# Substitutions in a nanobody designed against a bacterial thioredoxin-like protein

The target was a bacterial thioredoxin-like fold domain-containing protein.

Target sequence: MKIQIVSPEKDAVFQTVLRSVLLAIHELQIDATVDEITKLEEVTGFPVTTYPAVYIDSKLQCEGHSLTLTDAKHFIRKALQMKNGDQNE

Starting nanobody, numbered sequentially along the chain: QVKLQESGGGLVQPGGSLRLSCASSVPISSFALMGWYRQAPGKQRELVAGILGSGSPWYADSVKGRFTISRDDAKNTVFLQMNSLTTEDTAVYYCNAITLRGDIHYDYWGQGTQVTVSS

This is the structural model for those sequences.
């Protein structure tokens, strides 16, 4: 699983999102990479216009606001469902 | 009553190395995430390196390949080995540890240790 956090600034909201994602990885006991995408030339390669934006396996999950631990776990669980088919149905 | 005690900061020349330590008053196996934040004057506090309860590390891009986070559960201590230091690494470094109770997290912070990279 590849998680990307896209933001032109590493501000307080970015740090909160990063922390929520790392804690969610811990709680769900998954193997994932978490990449910060903060260099302008890389940020402009993403179609989003509000930040921070969170991508999981190249799919946009949310943008333009902070992320709670609960929300991070929700997006990761949803991405695991898509990989494993109907496991959580 | 979790207490975190940082040590190992100081003055070092560019290209030099330092090793930071963060000793915990409780077993570090109880933490979901431990890490090192840094704050330079006029900048936001940023996570530089983290280590999950599983032992998996995470690094900011600015320190990848130069810094190594590690833990010693027997000593209740987390370490940050900092190599190839530059003036951009000058900051106060804070140890942080997080416990979880359901979806509620509790933060614990050390007092900070100054790292100064100067010729």
């Amino acid at each position: 699983m590849k998680i990307q956090i896209v933001s032109p600034e590493k501000d307080a909201v970015f740090q909160t999102v990063l922390r929520s994602v790392l804690l969610a990885i811990h709680e769900l006991q998954i193997d994932a990479t978490v990449d910060e995408i903060t260099k302008l030339e890389e940020v402009t390669g993403f179609p989003v216009t509000t930040y921070p934006a969170v991508y999981i396996d190249s799919k946009l999950q949310c943008e333009g606001h902070s992320l709670t631990l609960t929300d991070a776990k929700h997006f990761i669980r949803k991405a695991l469902q898509m990989k494993n088919g109907d496991q959580n149905e | 009553q979790v207490k975190l005690q940082e040590s190992g900061g100081g003055l070092v020349q560019p290209g030099g190395s330092l090793r930071l330590s963060c000793a915990s008053s409780v077993p570090i196996s109880s933490f979901a995430l431990m890490g090192w934040y840094r704050q330079a004057p006029g900048k936001q506090r940023e996570l530089v390196a983290g280590i999950l309860g599983s032992g998996s590390p995470w690094y900011a891009d600015s320190v990848k390949g130069r810094f190594t986070i590690s833990r010693d559960d027997a000593k209740n201590t987390v370490f940050l080995q900092m190599n190839s230091l530059t003036t951009e690494d000058t900051a106060v470094y804070y140890c942080n540890a997080i416990t979880l109770r359901g979806d509620i997290h509790y933060d614990y912070w050390g007092q900070g240790t100054q790292v100064t990279v100067s010729s």

All structures and outcomes here were computed rather than measured, with each effect inferred by comparing predicted interfaces.

1. The first variant combined L33I in CDR1 with I98L in CDR3. Binder L33 had touched target L22 and L23, and I98 target R19 and L23. The pair made a far poorer predicted binder than the starting design. I33 kept only L23, L98 kept only R19, and the binder's salt bridge to target K73 disappeared. Side-chain shape probably mattered, since both substitutions preserved size and hydrophobicity.

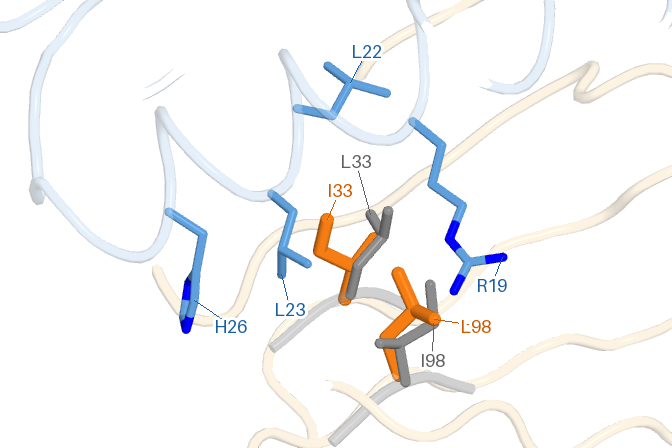
L33I and I98L near target R19, L22, L23 and H26, with old side chains gray, new ones orange and target residues blue. In every panel, a dashed line is a polar contact in that particular model; the text goes by what most predictions agree on, which may be fewer bonds.

2. D103N replaced a CDR3 aspartate that hydrogen-bonded to target T70 and formed a salt bridge with K73. Predicted binding was far poorer, and the starting design remained the incumbent. The variant could not be placed reliably on the target. Losing the charge that complemented K73 was a plausible cause.

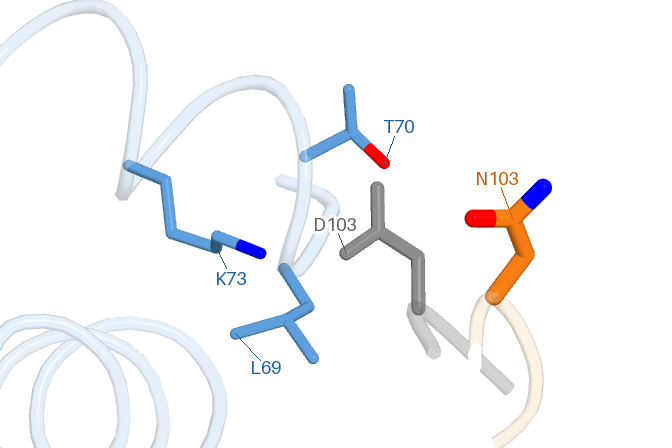
D103N laid onto the earlier design's pose, beside target L69, T70 and K73.

3. P57K changed a CDR2 proline that had no persistent contact with the target. This variant was a better predicted binder and became the incumbent. The lysine made no lasting contact either, but binder L52 now reached target I25. Removing proline's backbone constraint may have let the loop settle differently.

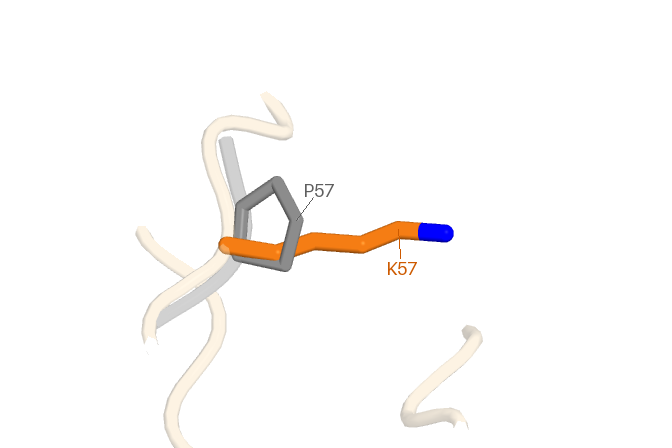
P57K, with no target residue close enough to be drawn.

4. S54M in CDR2 was paired with L100V in CDR3. S54 had lacked a consistent partner, while L100 in the incumbent touched target E27. The result was a better predicted binder, and both substitutions were carried forward. M54 lay against target H26 and Q29, with a backbone hydrogen bond to H26. V100 touched target E27 and L69, and binder L52 gained H26. Fuller coverage of the target helix probably helped, though neither substitution could be credited alone.

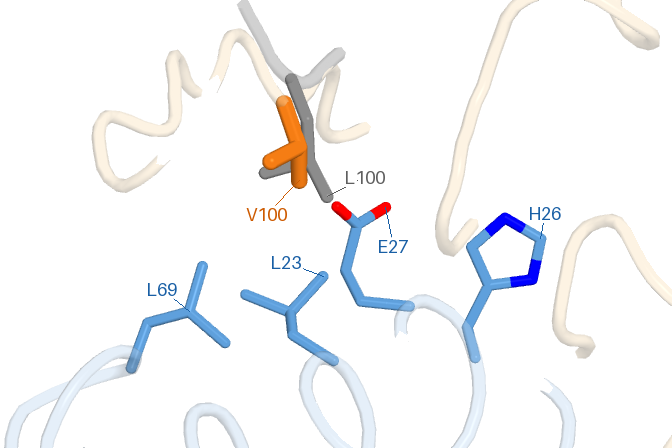
L100V beside target L23, H26, E27 and L69.

5. T99D put a negative charge at a CDR3 position with no regular target contact. Predicted binding was essentially unchanged, and the incumbent stayed. D99 also found no partner. Binder framework Q44 gained target D11 and A12, while binder D103 lost its bonds to T70 and K73 and H105 left L23. These shifts may have offset one another.

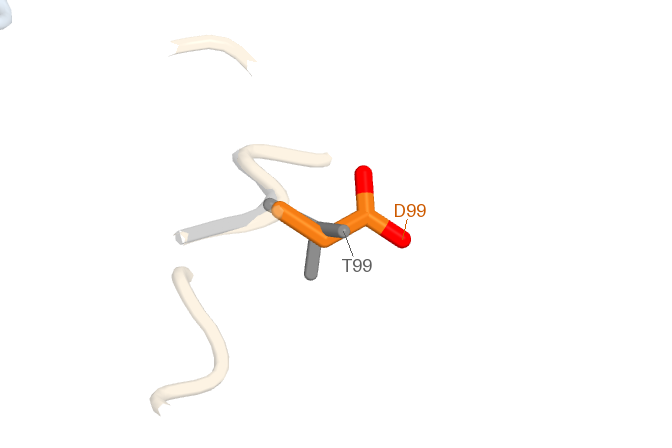
T99D, with no target residue near enough to be shown.

6. L52I in CDR2 was combined with D103N. L52 had rested against target L22, I25 and H26, and D103 had bonded to target T70 and K73. Together they gave a far poorer predicted binder. I52 lost I25, N103 held no lasting contact, and binder V100 left target E27 and L69. Given its earlier effect alone, D103N might have accounted for the decline, leaving the cost of L52I unknown.

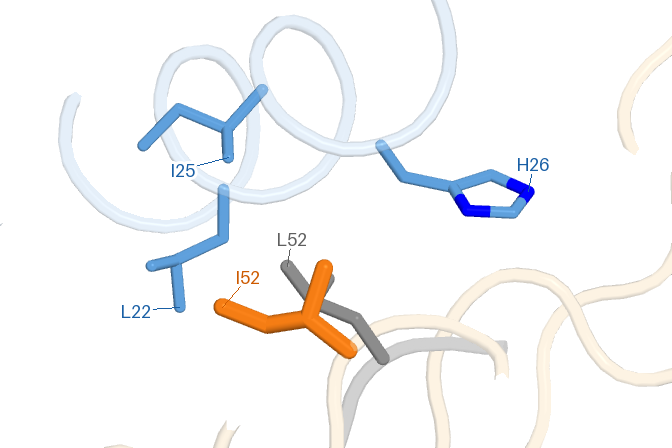
L52I beside target L22, I25 and H26.

7. L33I was next made alone, at the binder leucine touching target L22 and L23. It was a poorer predicted binder than the incumbent. Isoleucine kept both partners, although binder M54 no longer lay against target H26. Branching nearer the backbone may have shifted the fit, but the position's own contacts did not explain the decline.

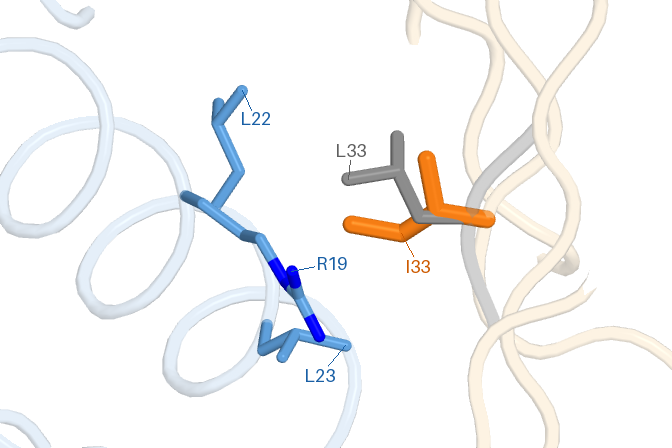
L33I beside target R19, L22 and L23.

8. H105P replaced a CDR3 histidine that, in the incumbent, touched target L23. A better predicted binder resulted and became the new incumbent. P105 met both R19 and L23. Binder D103 lost its hydrogen bond to target T70 and approached the like-charged E27, but kept its salt bridge and lay more closely against K73. The proline ring probably suited the nonpolar surface of L23 and the R19 stem, and may have stiffened the loop.

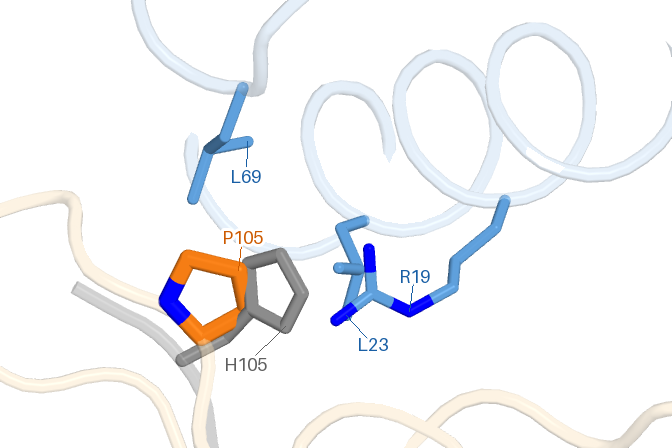
H105P beside target R19, L23 and L69.

9. D107E lengthened the CDR3 residue that formed a salt bridge with target R19. The variant was a comparable predicted binder, so aspartate was retained. Glutamate preserved the bridge and added close contact with R19, suggesting that either acid could reach this flexible arginine.

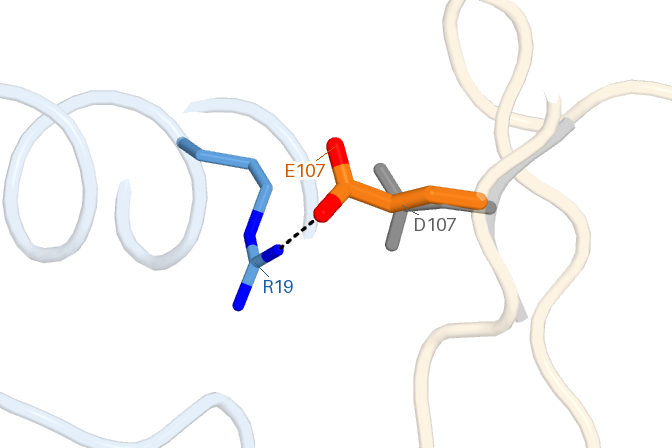
D107E beside target R19.

10. W58V replaced a CDR2 tryptophan that spanned target L18, L22, V34 and E36 and hydrogen-bonded to the V34 backbone. This was a far poorer predicted binder. Valine reached only L22, and the backbone hydrogen bonds from binder M54 to target H26 and binder D61 to target E36 vanished. Valine was presumably too small to bridge helix and strand, and it lacked the indole's hydrogen-bond donor.

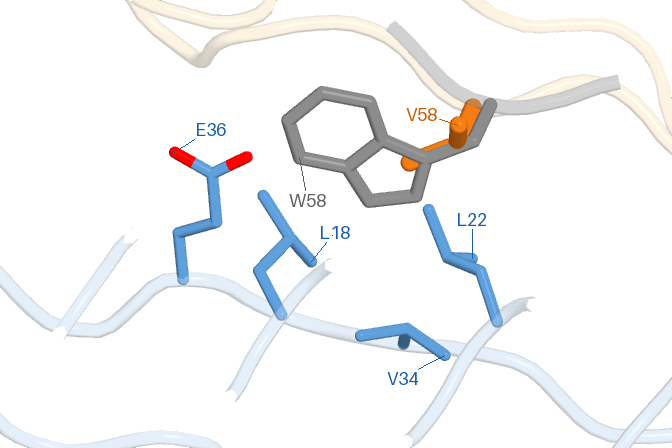
W58V beside target L18, L22, V34 and E36.

11. L33S put a small polar residue in place of the binder leucine lying against target L22 and L23. The variant proved a far poorer predicted binder. Serine only grazed L23, binder A32 left target H26, and the salt bridge from framework E46 to target K10 was lost. Leaving the two target leucines poorly covered probably loosened the wider interface.

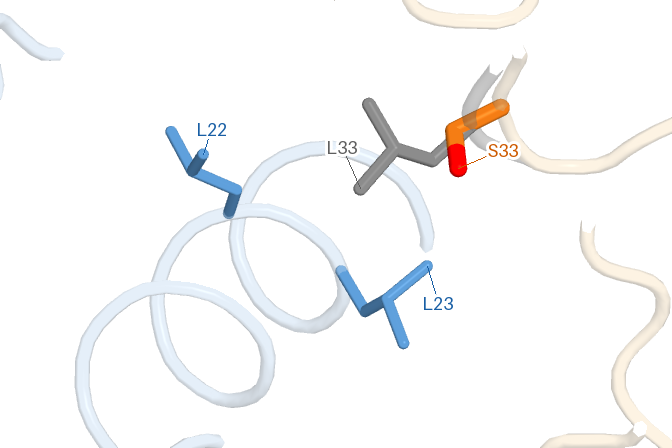
L33S beside target L22 and L23.

12. G53D in CDR2 was introduced with I98F. G53 had just brushed target H26, while I98 contacted target R19 and L23. Predicted binding became far poorer. D53 hydrogen-bonded to H26 and binder D103 to target T70, but F98 retained only R19, and binder L33 lost both target leucines. The added bulk may have displaced the hydrophobic center, though the two effects were not separated here.

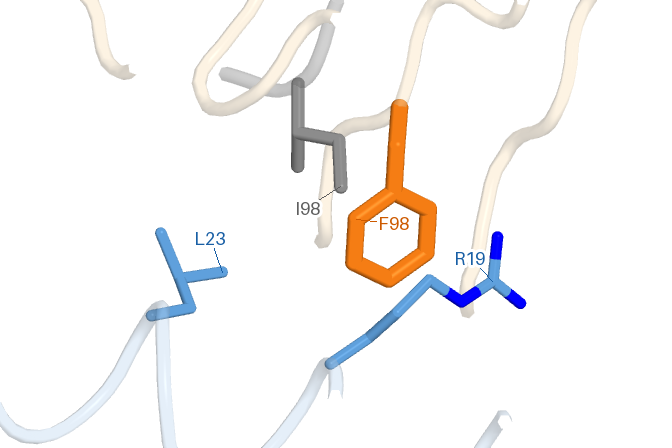
I98F beside target R19 and L23.

13. L52D placed an acid where the binder's leucine had met target L22, I25 and H26. It yielded a far poorer predicted binder, for which no dependable binding arrangement emerged. Burying a charge against this largely nonpolar patch would probably have been costly.

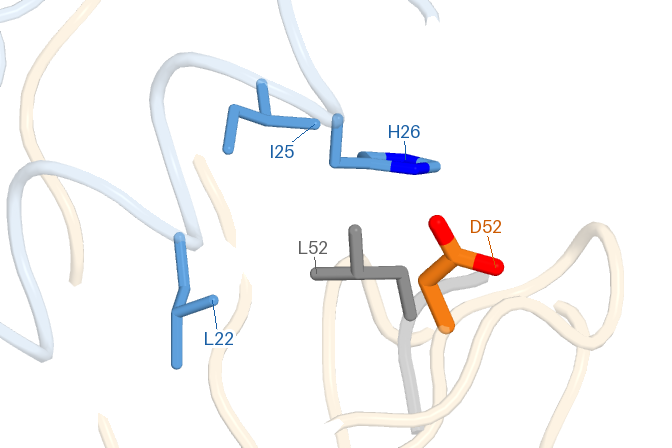
L52D superimposed on the earlier design's pose, beside target L22, I25 and H26.

14. L33N exchanged the binder leucine contacting target L22 and L23 for an amide of similar size. Relative to the incumbent, it was a far poorer predicted binder, and its position on the target was uncertain. Taken with the isoleucine and serine variants, this suggested that the site needed hydrophobicity first and leucine's shape second.

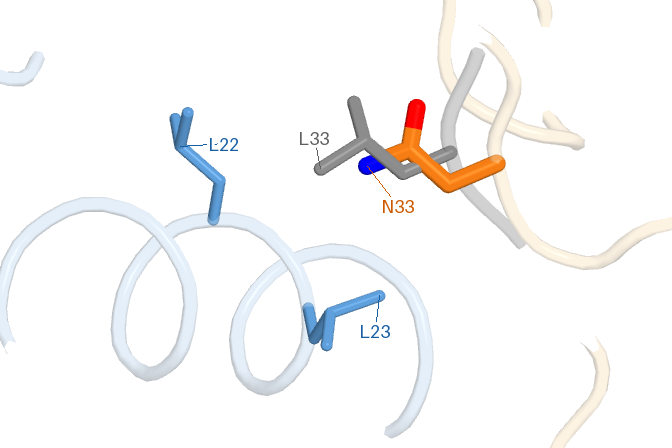
L33N laid onto the earlier design's pose, beside target L22 and L23.

15. G53D was then made alone, at the binder glycine that skimmed target H26. The variant was a poorer predicted binder. D53 pressed against H26 and hydrogen-bonded to it, but neighboring binder L52 lost target L22, I25 and H26. The new bond apparently did not repay the lost packing, and glycine may have been needed to leave room.

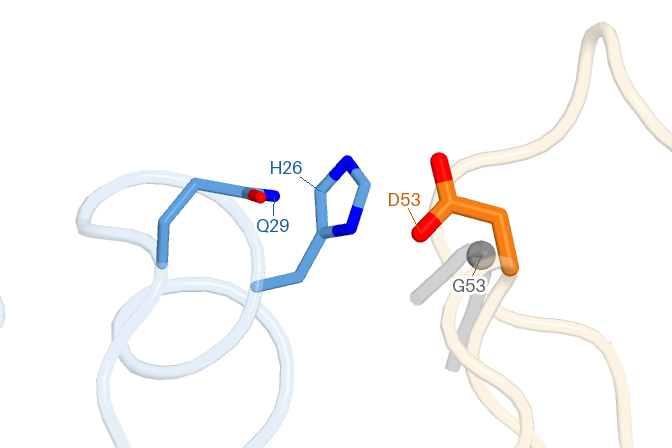
G53D beside target H26 and Q29.

16. I98V shortened the CDR3 isoleucine that touched target R19 and L23. Predicted binding stayed about level, and the incumbent was kept. V98 held L23 but not R19, and binder L33 lost target L22. Valine's similar branching may explain the tolerance: leucine and phenylalanine had both lost L23, although each came with a second substitution.

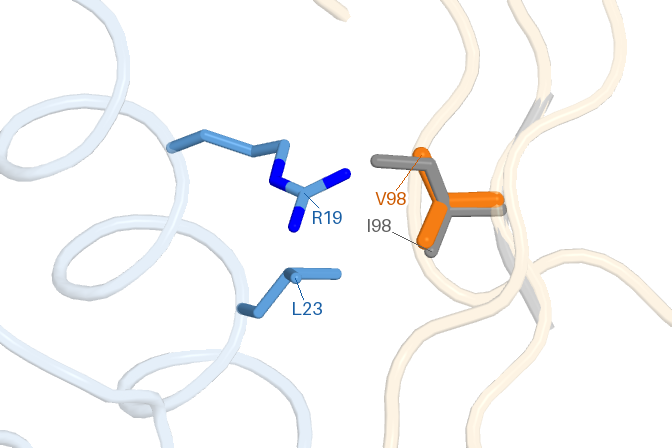
I98V beside target R19 and L23.

The best design overall carried S54M, P57K, L100V and H105P. It was a far better predicted binder than the starting nanobody, and its interface was modelled with confidence.

Final sequence: QVKLQESGGGLVQPGGSLRLSCASSVPISSFALMGWYRQAPGKQRELVAGILGMGSKWYADSVKGRFTISRDDAKNTVFLQMNSLTTEDTAVYYCNAITVRGDIPYDYWGQGTQVTVSS

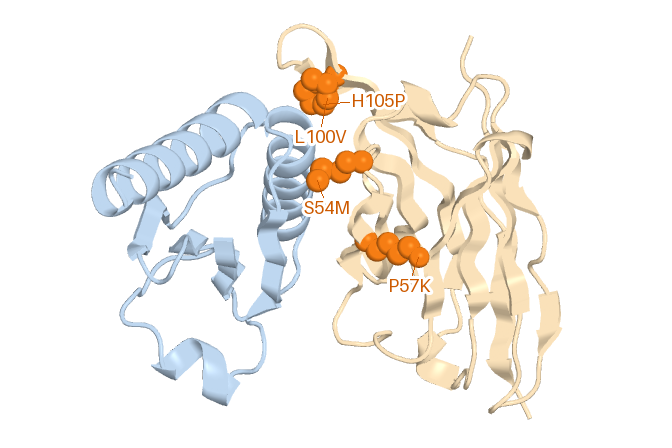
The whole final complex, with the target pale blue, the binder pale orange and the side chains that differ from the start as orange spheres.

The predictions favored nonpolar coverage of the target helix running from L18 to H26. On the binder, this meant leucines at 33 and 52, tryptophan at 58 reaching across to the V34 strand, isoleucine or valine at 98, and proline at 105. They also favored lysine over proline at 57 and, as a pair, M54 with V100. Around this center, the preferred design kept an acid of either length at 107 for target R19 and aspartate at 103 near target K73. Framework E46, L47 and D61 also made contacts but were not varied. The predictions disfavored polar residues at 33, a negative charge at 52, shrinking W58 to valine, neutralizing D103 to asparagine, and trading G53 for an aspartate whose hydrogen bond came at the expense of hydrophobic contact.